Biochemist: The target is a STAS/SEC14 domain-containing protein from unclassified Betaproteobacteria: MTFDLVWRKRGLVIHFKGVVDGKTLLSATYAVQSDKRFDELLYMVADYTDCSEFSASGIDLDQTIAMTIASSLTNAKFRLARVSTNPQVIAAADGYAAMPLNAFTVHTFPTLETAFEWLGVENL

The starting nanobody is: QVQLVESGGGLVQAGGSLRLSCAASGSSYPIVIMGWYRQAPGKQRELVAAIRGEDKTAYADSVKGRFTLSRDNAKNTVYLQMNSLKPEDTAVYYCNVFALDIYWGQGTQVTVSS

Predicted structure:
Amino acid sequence: MTFDLVWRKRGLVIHFKGVVDGKTLLSATYAVQSDKRFDELLYMVADYTDCSEFSASGIDLDQTIAMTIASSLTNAKFRLARVSTNPQVIAAADGYAAMPLNAFTVHTFPTLETAFEWLGVENL
Amino acid sequence: QVQLVESGGGLVQAGGSLRLSCAASGSSYPIVIMGWYRQAPGKQRELVAAIRGEDKTAYADSVKGRFTLSRDNAKNTVYLQMNSLKPEDTAVYYCNVFALDIYWGQGTQVTVSS
Repeated sequence: MTFDLVWRKRGLVIHFKGVVDGKTLLSATYAVQSDKRFDELLYMVADYTDCSEFSASGIDLDQTIAMTIASSLTNAKFRLARVSTNPQVIAAADGYAAMPLNAFTVHTFPTLETAFEWLGVENL
Repeated sequence: QVQLVESGGGLVQAGGSLRLSCAASGSSYPIVIMGWYRQAPGKQRELVAAIRGEDKTAYADSVKGRFTLSRDNAKNTVYLQMNSLKPEDTAVYYCNVFALDIYWGQGTQVTVSS
């Protein structure tokens, strides 16, 4: 399934659509981290609003989280807002619980509105 | 298909030094992250050091100031210089590469004796 990237001056919104499996997460992670704008991000929003199924689990999910943590150590300032009401997406945040101190801040929100309010930036 | 060749492990006295290397070949995609993880017996694999792009490095707090990661982009090779080694650094060290997919080396043993 696909995802869409919406780049802002110091921010990025990733809109996941349809079925999100481990390959989808890995592809999105690679697209983001291979872009030179990643180094200047202050925030990222992972929007799962249009995600119909979240099937990333096990080793694929753990490795995607590990890569996000590794890259964030080179930019510890940005905050990650995750947007979903899907229990599987919400539970996947547990993999960030063991992050190195201050790698980045991660929170999950039920709506894009509450995520942008937390980030202190204007909605799309 | 990416292949990783690791070298440089071994046995060393506390206070000593080792240099690990990892050469990546066969990637059809740019390598965005290369680095090293380690796993001691009975413990989970943990990040040691990573380099993103040509020069964006990060280190675990336990190794900062003692370990230095560098990358030779022409050879797709990373080097981990490990100085002032401690018994607590004893582990299997794994090279890790992100190039669309995630690839792991076979591991090289580092043993630091008292």

Structural biologist: Every structure and outcome we discuss comes from computational prediction, with nothing measured at the bench.

Biochemist: Numbering each chain sequentially, round one makes Y29F in the binder's CDR1 and F98I in CDR3. What happens?

Structural biologist: Binder Tyr29 grazes target Tyr30, while binder Phe98 rests against the target's Leu26, Thr29, Tyr30 and Met67. The pair is expected to reduce affinity greatly, so the starting design remains our reference. No reliable pose emerges. Isoleucine may be too small to cover that helical patch, though either mutation could be responsible.

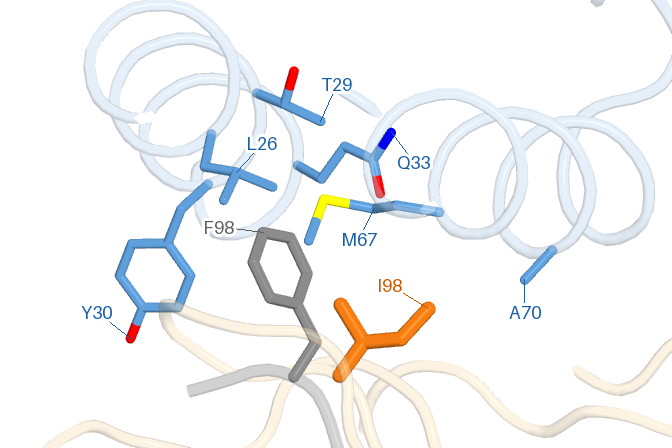
F98I, with the old side chain gray, the new one orange, and target residues including Leu26, Tyr30 and Met67 blue. Dashes in these pictures mark polar contacts in a single prediction; some don't hold up in repeat predictions, and the text doesn't count them.

Biochemist: What about I33G in CDR1 with R52Q in CDR2?

Structural biologist: Binder Ile33 touches target Ser71. On the target, our Arg52 hydrogen-bonds to the Gln33 backbone, meets Phe38 and Ser71, and forms a salt bridge with Asp39. These mutations are expected to enhance affinity, and both enter the reference.

Gly33 only brushes target Met67, while Gln52 hydrogen-bonds to target Gln33 and lies against Met67, Ala70 and Ser71. The binder shifts, giving up some contacts but bringing its framework residues Tyr37, Arg45 and Leu47 to target Gln63, Ile59 and Ala66, respectively. That reseating may outweigh the lost salt bridge.

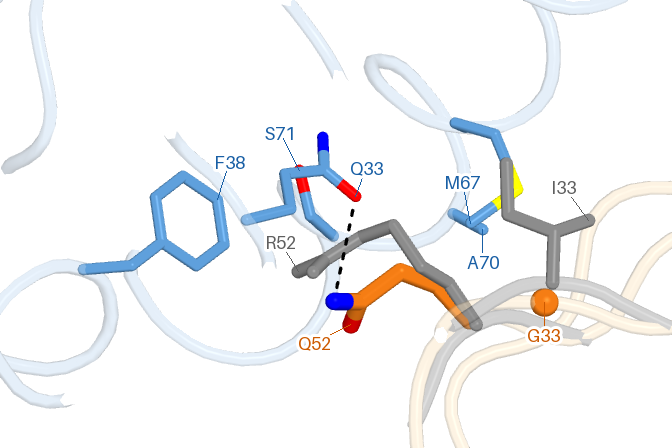
R52Q and I33G near target Gln33, Met67 and Ser71, with the old binder overlaid on the new pose.

Biochemist: Round three brings P30R and G33L, both in CDR1.

Structural biologist: Binder Pro30 makes a backbone hydrogen bond to target Tyr30, and Gly33 hardly reaches target Met67. The expected effect is reduced affinity, so neither is kept. Arg30 preserves that bond and adds one to the target's Ser34 backbone, and Leu33 settles against Met67. However, the pose moves and the three recently gained framework contacts disappear, which may cost more than the additions supply.

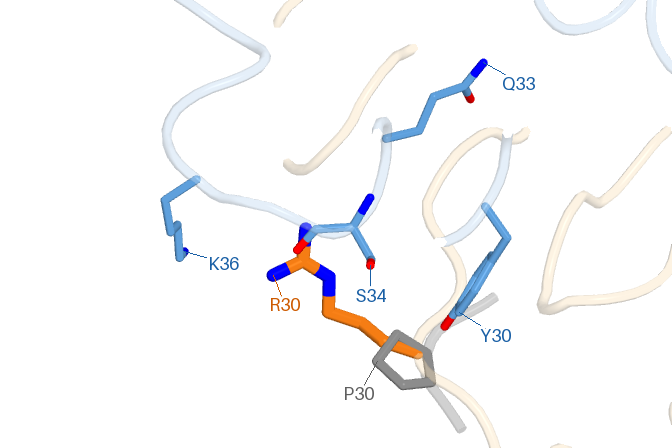
P30R beside target Tyr30, Gln33, Ser34 and Lys36.

Biochemist: And G33L paired with Q52R?

Structural biologist: Binder Gly33 still skims target Met67, and Gln52 engages target Gln33, Met67, Ala70 and Ser71. This combination is expected to enhance affinity and becomes the reference. In a shifted pose, Arg52 regains the target's Asp39 salt bridge and Gln33 backbone bond, while Leu33 lightly touches target Met67, Ala70 and Ser71. Binder Phe98 also reaches target Gln33.

The design now differs from the start only by I33L, which isolates leucine as preferable to isoleucine here. Branching farther from the backbone may let it fit the target helix more easily.

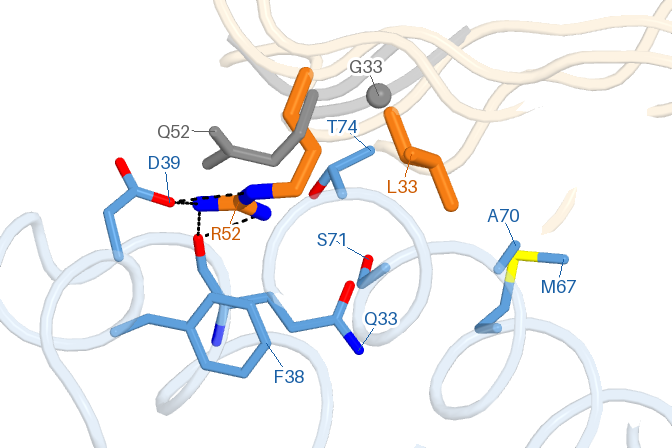
Q52R and G33L near target Asp39, Met67 and Ser71, with the old binder overlaid on the new pose.

Biochemist: How do R52Y and T57I fare in CDR2?

Structural biologist: Binder Arg52 contacts target Gln33, Phe38, Asp39, Ser71 and Thr74, whereas Thr57 just grazes that threonine. A large reduction in affinity is expected, and the reference stands. The variant cannot be placed with confidence. Tyrosine's bulky, neutral ring may be a poor substitute for a flexible cation beside Asp39.

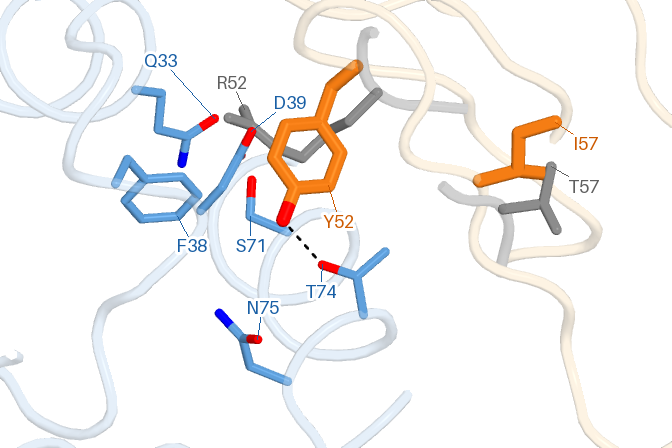
R52Y and T57I with target Phe38, Asp39, Ser71 and Thr74.

Biochemist: Round six combines Y29F with I102L in CDR3.

Structural biologist: Binder Tyr29 skims target Tyr30, and Ile102 nestles against target Leu26, Gln63 and Met67. Together the mutations are expected to reduce affinity sharply, and both are dropped. Each new residue keeps the same partners. Binder Phe98 loses target Gln33 and binder Tyr37 gains target Ala66, but the contacts don't explain so large an effect.

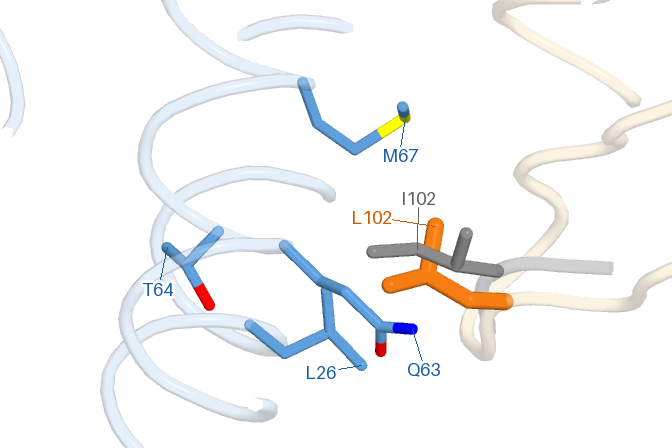
I102L among target Leu26, Gln63, Thr64 and Met67.

Biochemist: What comes of A50V in CDR2 and D101T in CDR3?

Structural biologist: Both binder residues make only glancing contact, Ala50 with target Ala70 and Thr74, and Asp101 with target Leu26. The pair is expected to reduce affinity and is set aside. Val50 presses against Ala70, while Thr101 stays marginal. Crowding or the lost charge might matter, but the contacts show no clear cause.

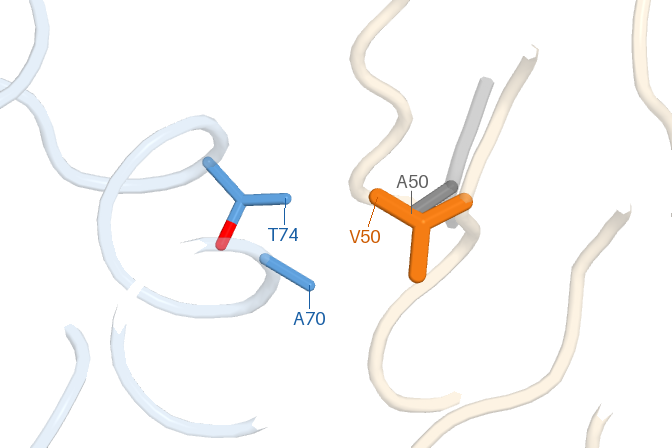
A50V next to target Ala70 and Thr74.

Biochemist: Suppose CDR3 takes L100G and I102L.

Structural biologist: Binder Leu100 leans on target Tyr30, and Ile102 on target Leu26, Gln63 and Met67. Reduced affinity is expected, leaving the reference as it is. Gly100 scarcely reaches Tyr30, which binder Tyr29 now contacts more fully, and Leu102 retains the old partners. I102L has appeared in two setbacks, suggesting that shape matters there, though it is never changed alone.

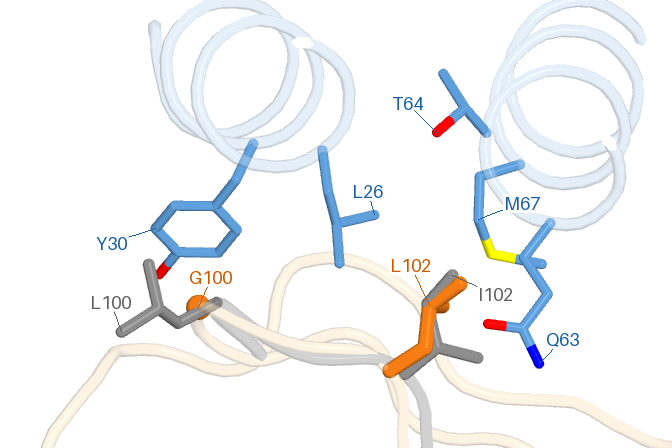
I102L and L100G with target Leu26, Tyr30, Gln63 and Met67.

Biochemist: Round nine makes A50G and R52Q in CDR2.

Structural biologist: Binder Ala50 brushes target Ala70 and Thr74, and Arg52 has its salt bridge to target Asp39 and its bond to the Gln33 backbone. These mutations are expected to reduce affinity substantially, so neither stays. Gly50 has no consistent contact. Gln52 touches target Phe38 and Ser71 and hydrogen-bonds to Thr74, but the salt bridge is gone. Glutamine accompanied a gain in round two, perhaps because new framework contacts compensated. None appear here.

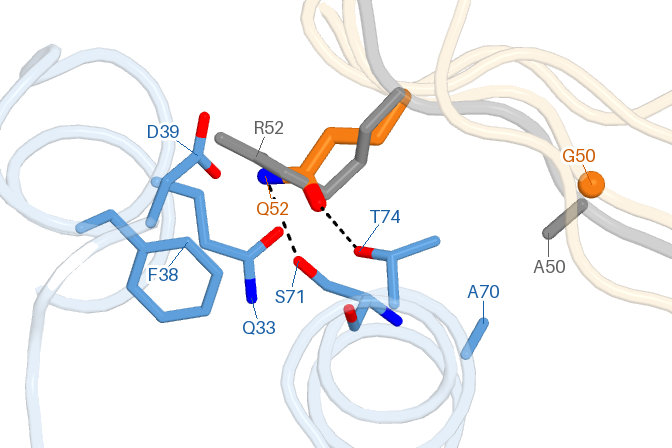
R52Q and A50G near target Phe38, Asp39, Ala70 and Thr74.

Biochemist: What do N96E and L100A do in CDR3?

Structural biologist: Binder Asn96 lightly touches target Met67, and Leu100 rests on target Tyr30. The expectation is reduced affinity, and we keep the reference. Glu96 lies against Met67, Ala100 still meets Tyr30, and binder Phe98 loses target Gln33. Placing a negative charge against nonpolar methionine may carry a desolvation cost.

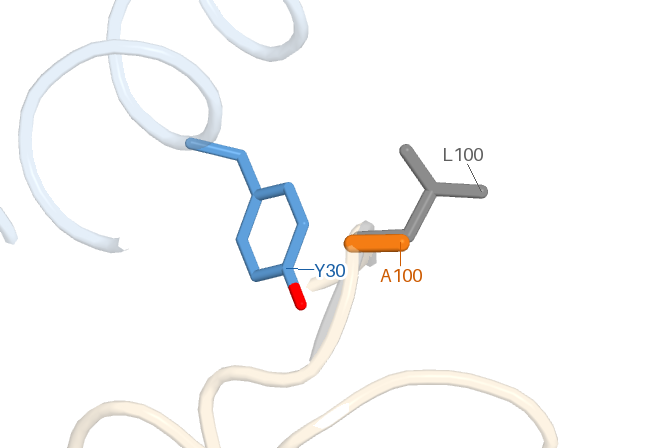
L100A beside target Tyr30.

Biochemist: And D101M with I102F, in the same loop?

Structural biologist: Binder Asp101 grazes target Leu26, while Ile102 covers target Leu26, Gln63 and Met67. This pair is expected to reduce affinity severely and is discarded. Met101 finds no stable partner, and Phe102 keeps Gln63 and Met67 but loses Leu26. A flat ring may fit this site less well than a compact, branched side chain.

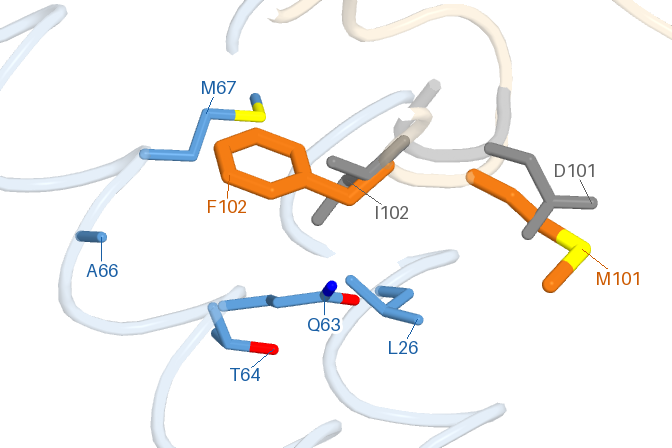
I102F and D101M near target Leu26, Gln63 and Met67.

Biochemist: Round twelve pairs T57L in CDR2 with L100G in CDR3.

Structural biologist: Binder Thr57 skims target Thr74, and Leu100 sits against target Tyr30. Enhanced affinity is expected, and both mutations join the reference. Leu57 brushes target Leu73 and Thr74, and Gly100 brushes target Leu26 and Tyr30. Binder Tyr29 settles onto Tyr30, while Arg52 trades its bond to the target's Gln33 backbone for hydrogen bonds to Thr74 and Asn75.

The benefit may therefore come through neighbors. Since L100G also appeared in round eight's setback, glycine cannot take the credit alone.

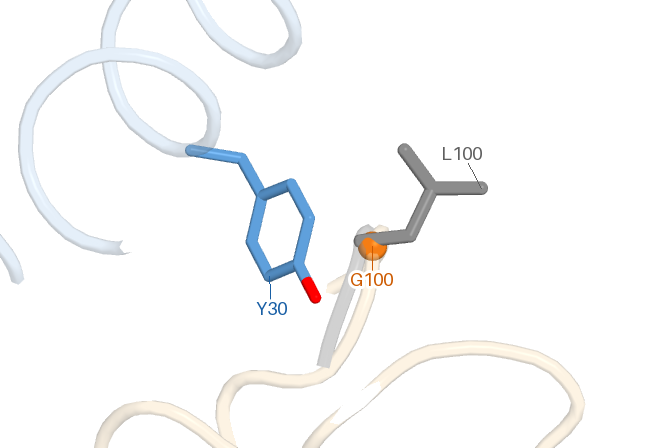
L100G beside target Tyr30.

Biochemist: What about K56R in CDR2 and F98H in CDR3?

Structural biologist: Binder Lys56 lies along target Asp39 and Thr74, and Phe98 spans target Leu26, Thr29, Tyr30, Gln33 and Met67. The mutations are expected to reduce affinity greatly, so the reference holds. Arg56 forms a salt bridge with Asp39. His98 hydrogen-bonds to Thr29 and keeps Tyr30 and Met67, but loses Leu26 and Gln33. The new polar interactions probably fail to repay the lost hydrophobic coverage.

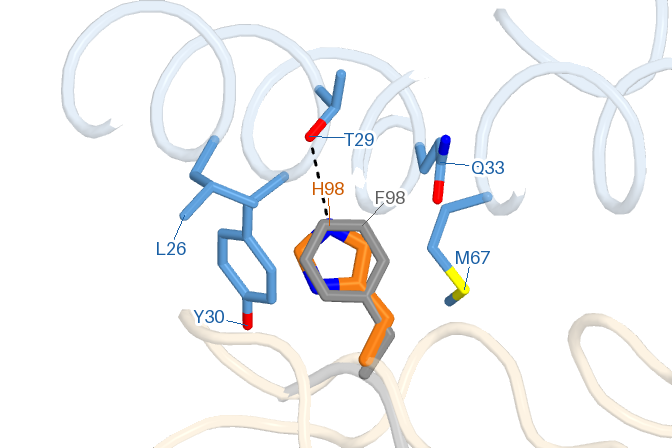
F98H among target Leu26, Thr29, Tyr30, Gln33 and Met67.

Biochemist: Next come K56I and L57I in CDR2.

Structural biologist: Binder Lys56 contacts target Asp39 and Thr74, with Leu57 just reaching target Leu73 and Thr74. A steep reduction in affinity is expected, and neither is adopted. There is no trustworthy pose to inspect. Removing a positive charge near Asp39 could hurt, as could adjacent beta-branched residues constraining the loop.

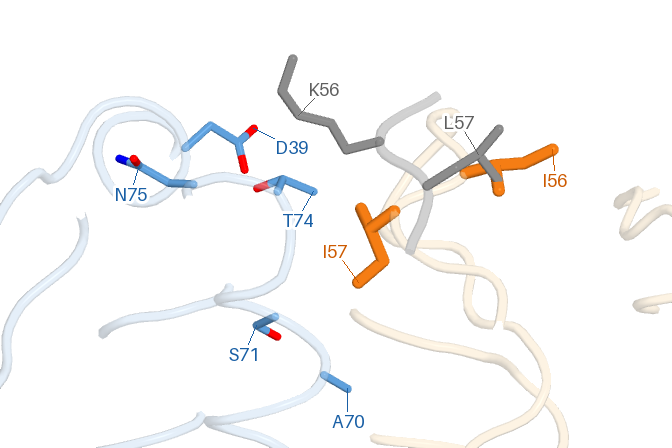
L57I and K56I near target Asp39, Thr74 and Asn75.

Biochemist: How does that loop take R52Y and L57Y?

Structural biologist: Binder Arg52 pairs with target Asp39, hydrogen-bonds to Thr74 and Asn75, and touches Phe38 and Ser71. Our Leu57 grazes target Leu73 and Thr74. The tyrosines are expected to reduce affinity sharply and are not retained. As with the earlier R52Y variant, the binding mode is unresolved, which hints that a ring suits position 52 poorly.

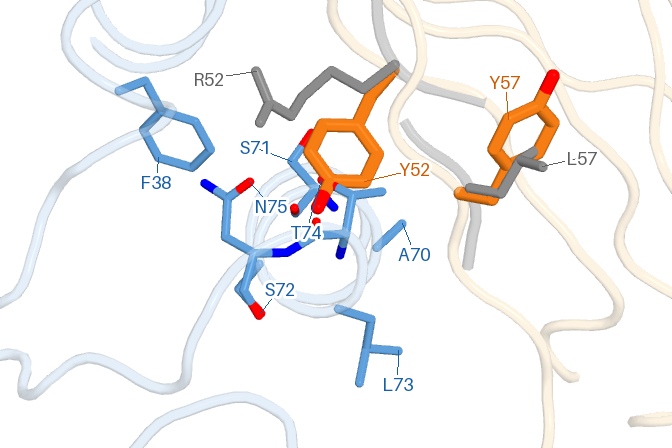
R52Y and L57Y near target Phe38, Leu73 and Thr74, with the variant overlaid on the earlier design's pose.

Biochemist: Round sixteen makes L33Q in CDR1 and R52N in CDR2.

Structural biologist: Binder Leu33 now rests on target Met67, and Arg52 links target Asp39 with Thr74 and Asn75. Expected affinity is much reduced, so the reference is unchanged. The binder's new Gln33 makes only faint contacts, and Asn52 is left with a hydrogen bond to Asp39. Binder Trp104 also loses its bond to target Gln63. Losing nonpolar contact along with arginine's reach and charge is a plausible cause.

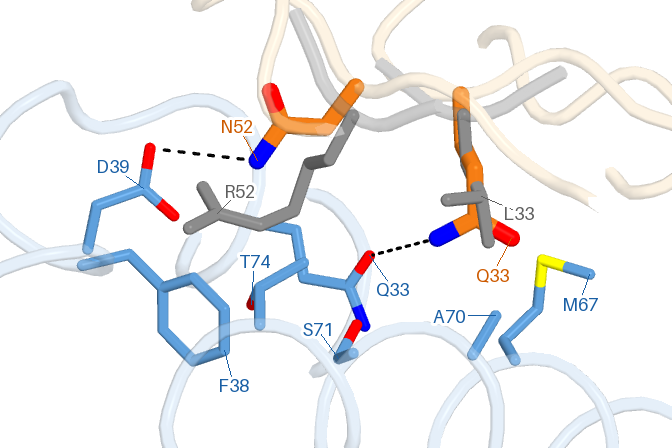
R52N and L33Q with target Asp39, Met67, Ser71 and Thr74.

Biochemist: What follows from F98G and G100S in CDR3?

Structural biologist: Binder Phe98 covers target Leu26, Thr29, Tyr30, Gln33 and Met67, while Gly100 skims target Leu26 and Tyr30. The pair is expected to reduce affinity heavily and is left behind. Gly98 scarcely meets Tyr30 and Met67, and Ser100 remains peripheral. New framework contacts with target Ala66 and Leu73 apparently cannot make up for the missing ring.

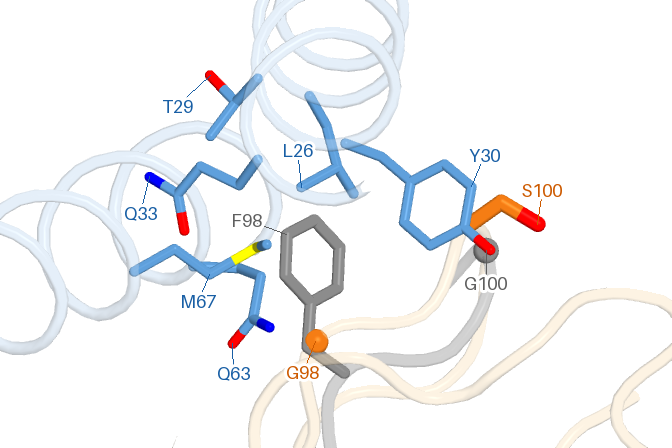
F98G and G100S near target Leu26, Thr29, Tyr30 and Met67.

Biochemist: And Y29D in CDR1 with R52W in CDR2?

Structural biologist: Binder Tyr29 lies against target Tyr30, and Arg52 engages target Phe38, Asp39, Ser71, Thr74 and Asn75. Greatly reduced affinity is expected, so neither carries forward. The prediction settles on no dependable pose. Losing an aromatic contact and arginine's polar network together may be the reason.

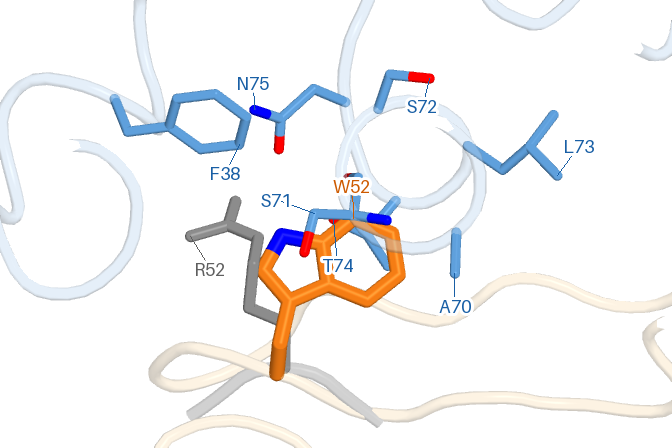
R52W near target Phe38, Ser71, Thr74 and Asn75, with the variant overlaid on the earlier design's pose.

Biochemist: Which design comes out best overall?

Structural biologist: The one from round twelve. Relative to the start it carries I33L, T57L and L100G, which together are expected to enhance affinity greatly, and its interface is confidently predicted. Its sequence is: QVQLVESGGGLVQAGGSLRLSCAASGSSYPIVLMGWYRQAPGKQRELVAAIRGEDKLAYADSVKGRFTLSRDNAKNTVYLQMNSLKPEDTAVYYCNVFAGDIYWGQGTQVTVSS

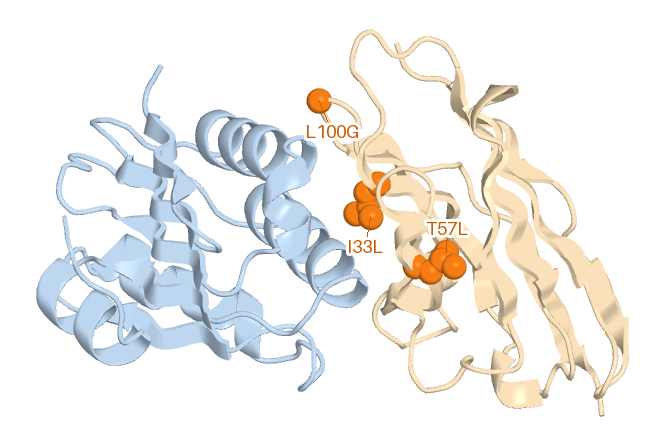
The whole final complex, with the target pale blue, the binder pale orange, and side chains that differ from the start as orange spheres.

Biochemist: So what does this target want from a binder?

Structural biologist: The predictions favor hydrophobic coverage of the target's helical patch around Leu26, Tyr30 and Met67. The binder supplies it with an aromatic Phe98 and aliphatic Leu33 and Ile102, while its Tyr29, Pro30 and Val32 gather around target Tyr30. They also favor a long, positive Arg52 joining target Asp39 to Thr74 and Asn75, with binder Lys56 alongside. Framework Leu47 and Trp104 add support at target Ala70 and Gln63, and binder Leu57 and Gly100 are favored as a pair.

Most evidence comes from paired mutations, so individual blame is tentative. Still, the predictions argue against aromatic rings at binder position 52, smaller or more polar residues at 98, and replacing Tyr29 or Ile102. They also disfavor giving up the salt bridge to target Asp39 unless the binder gains compensating contacts elsewhere.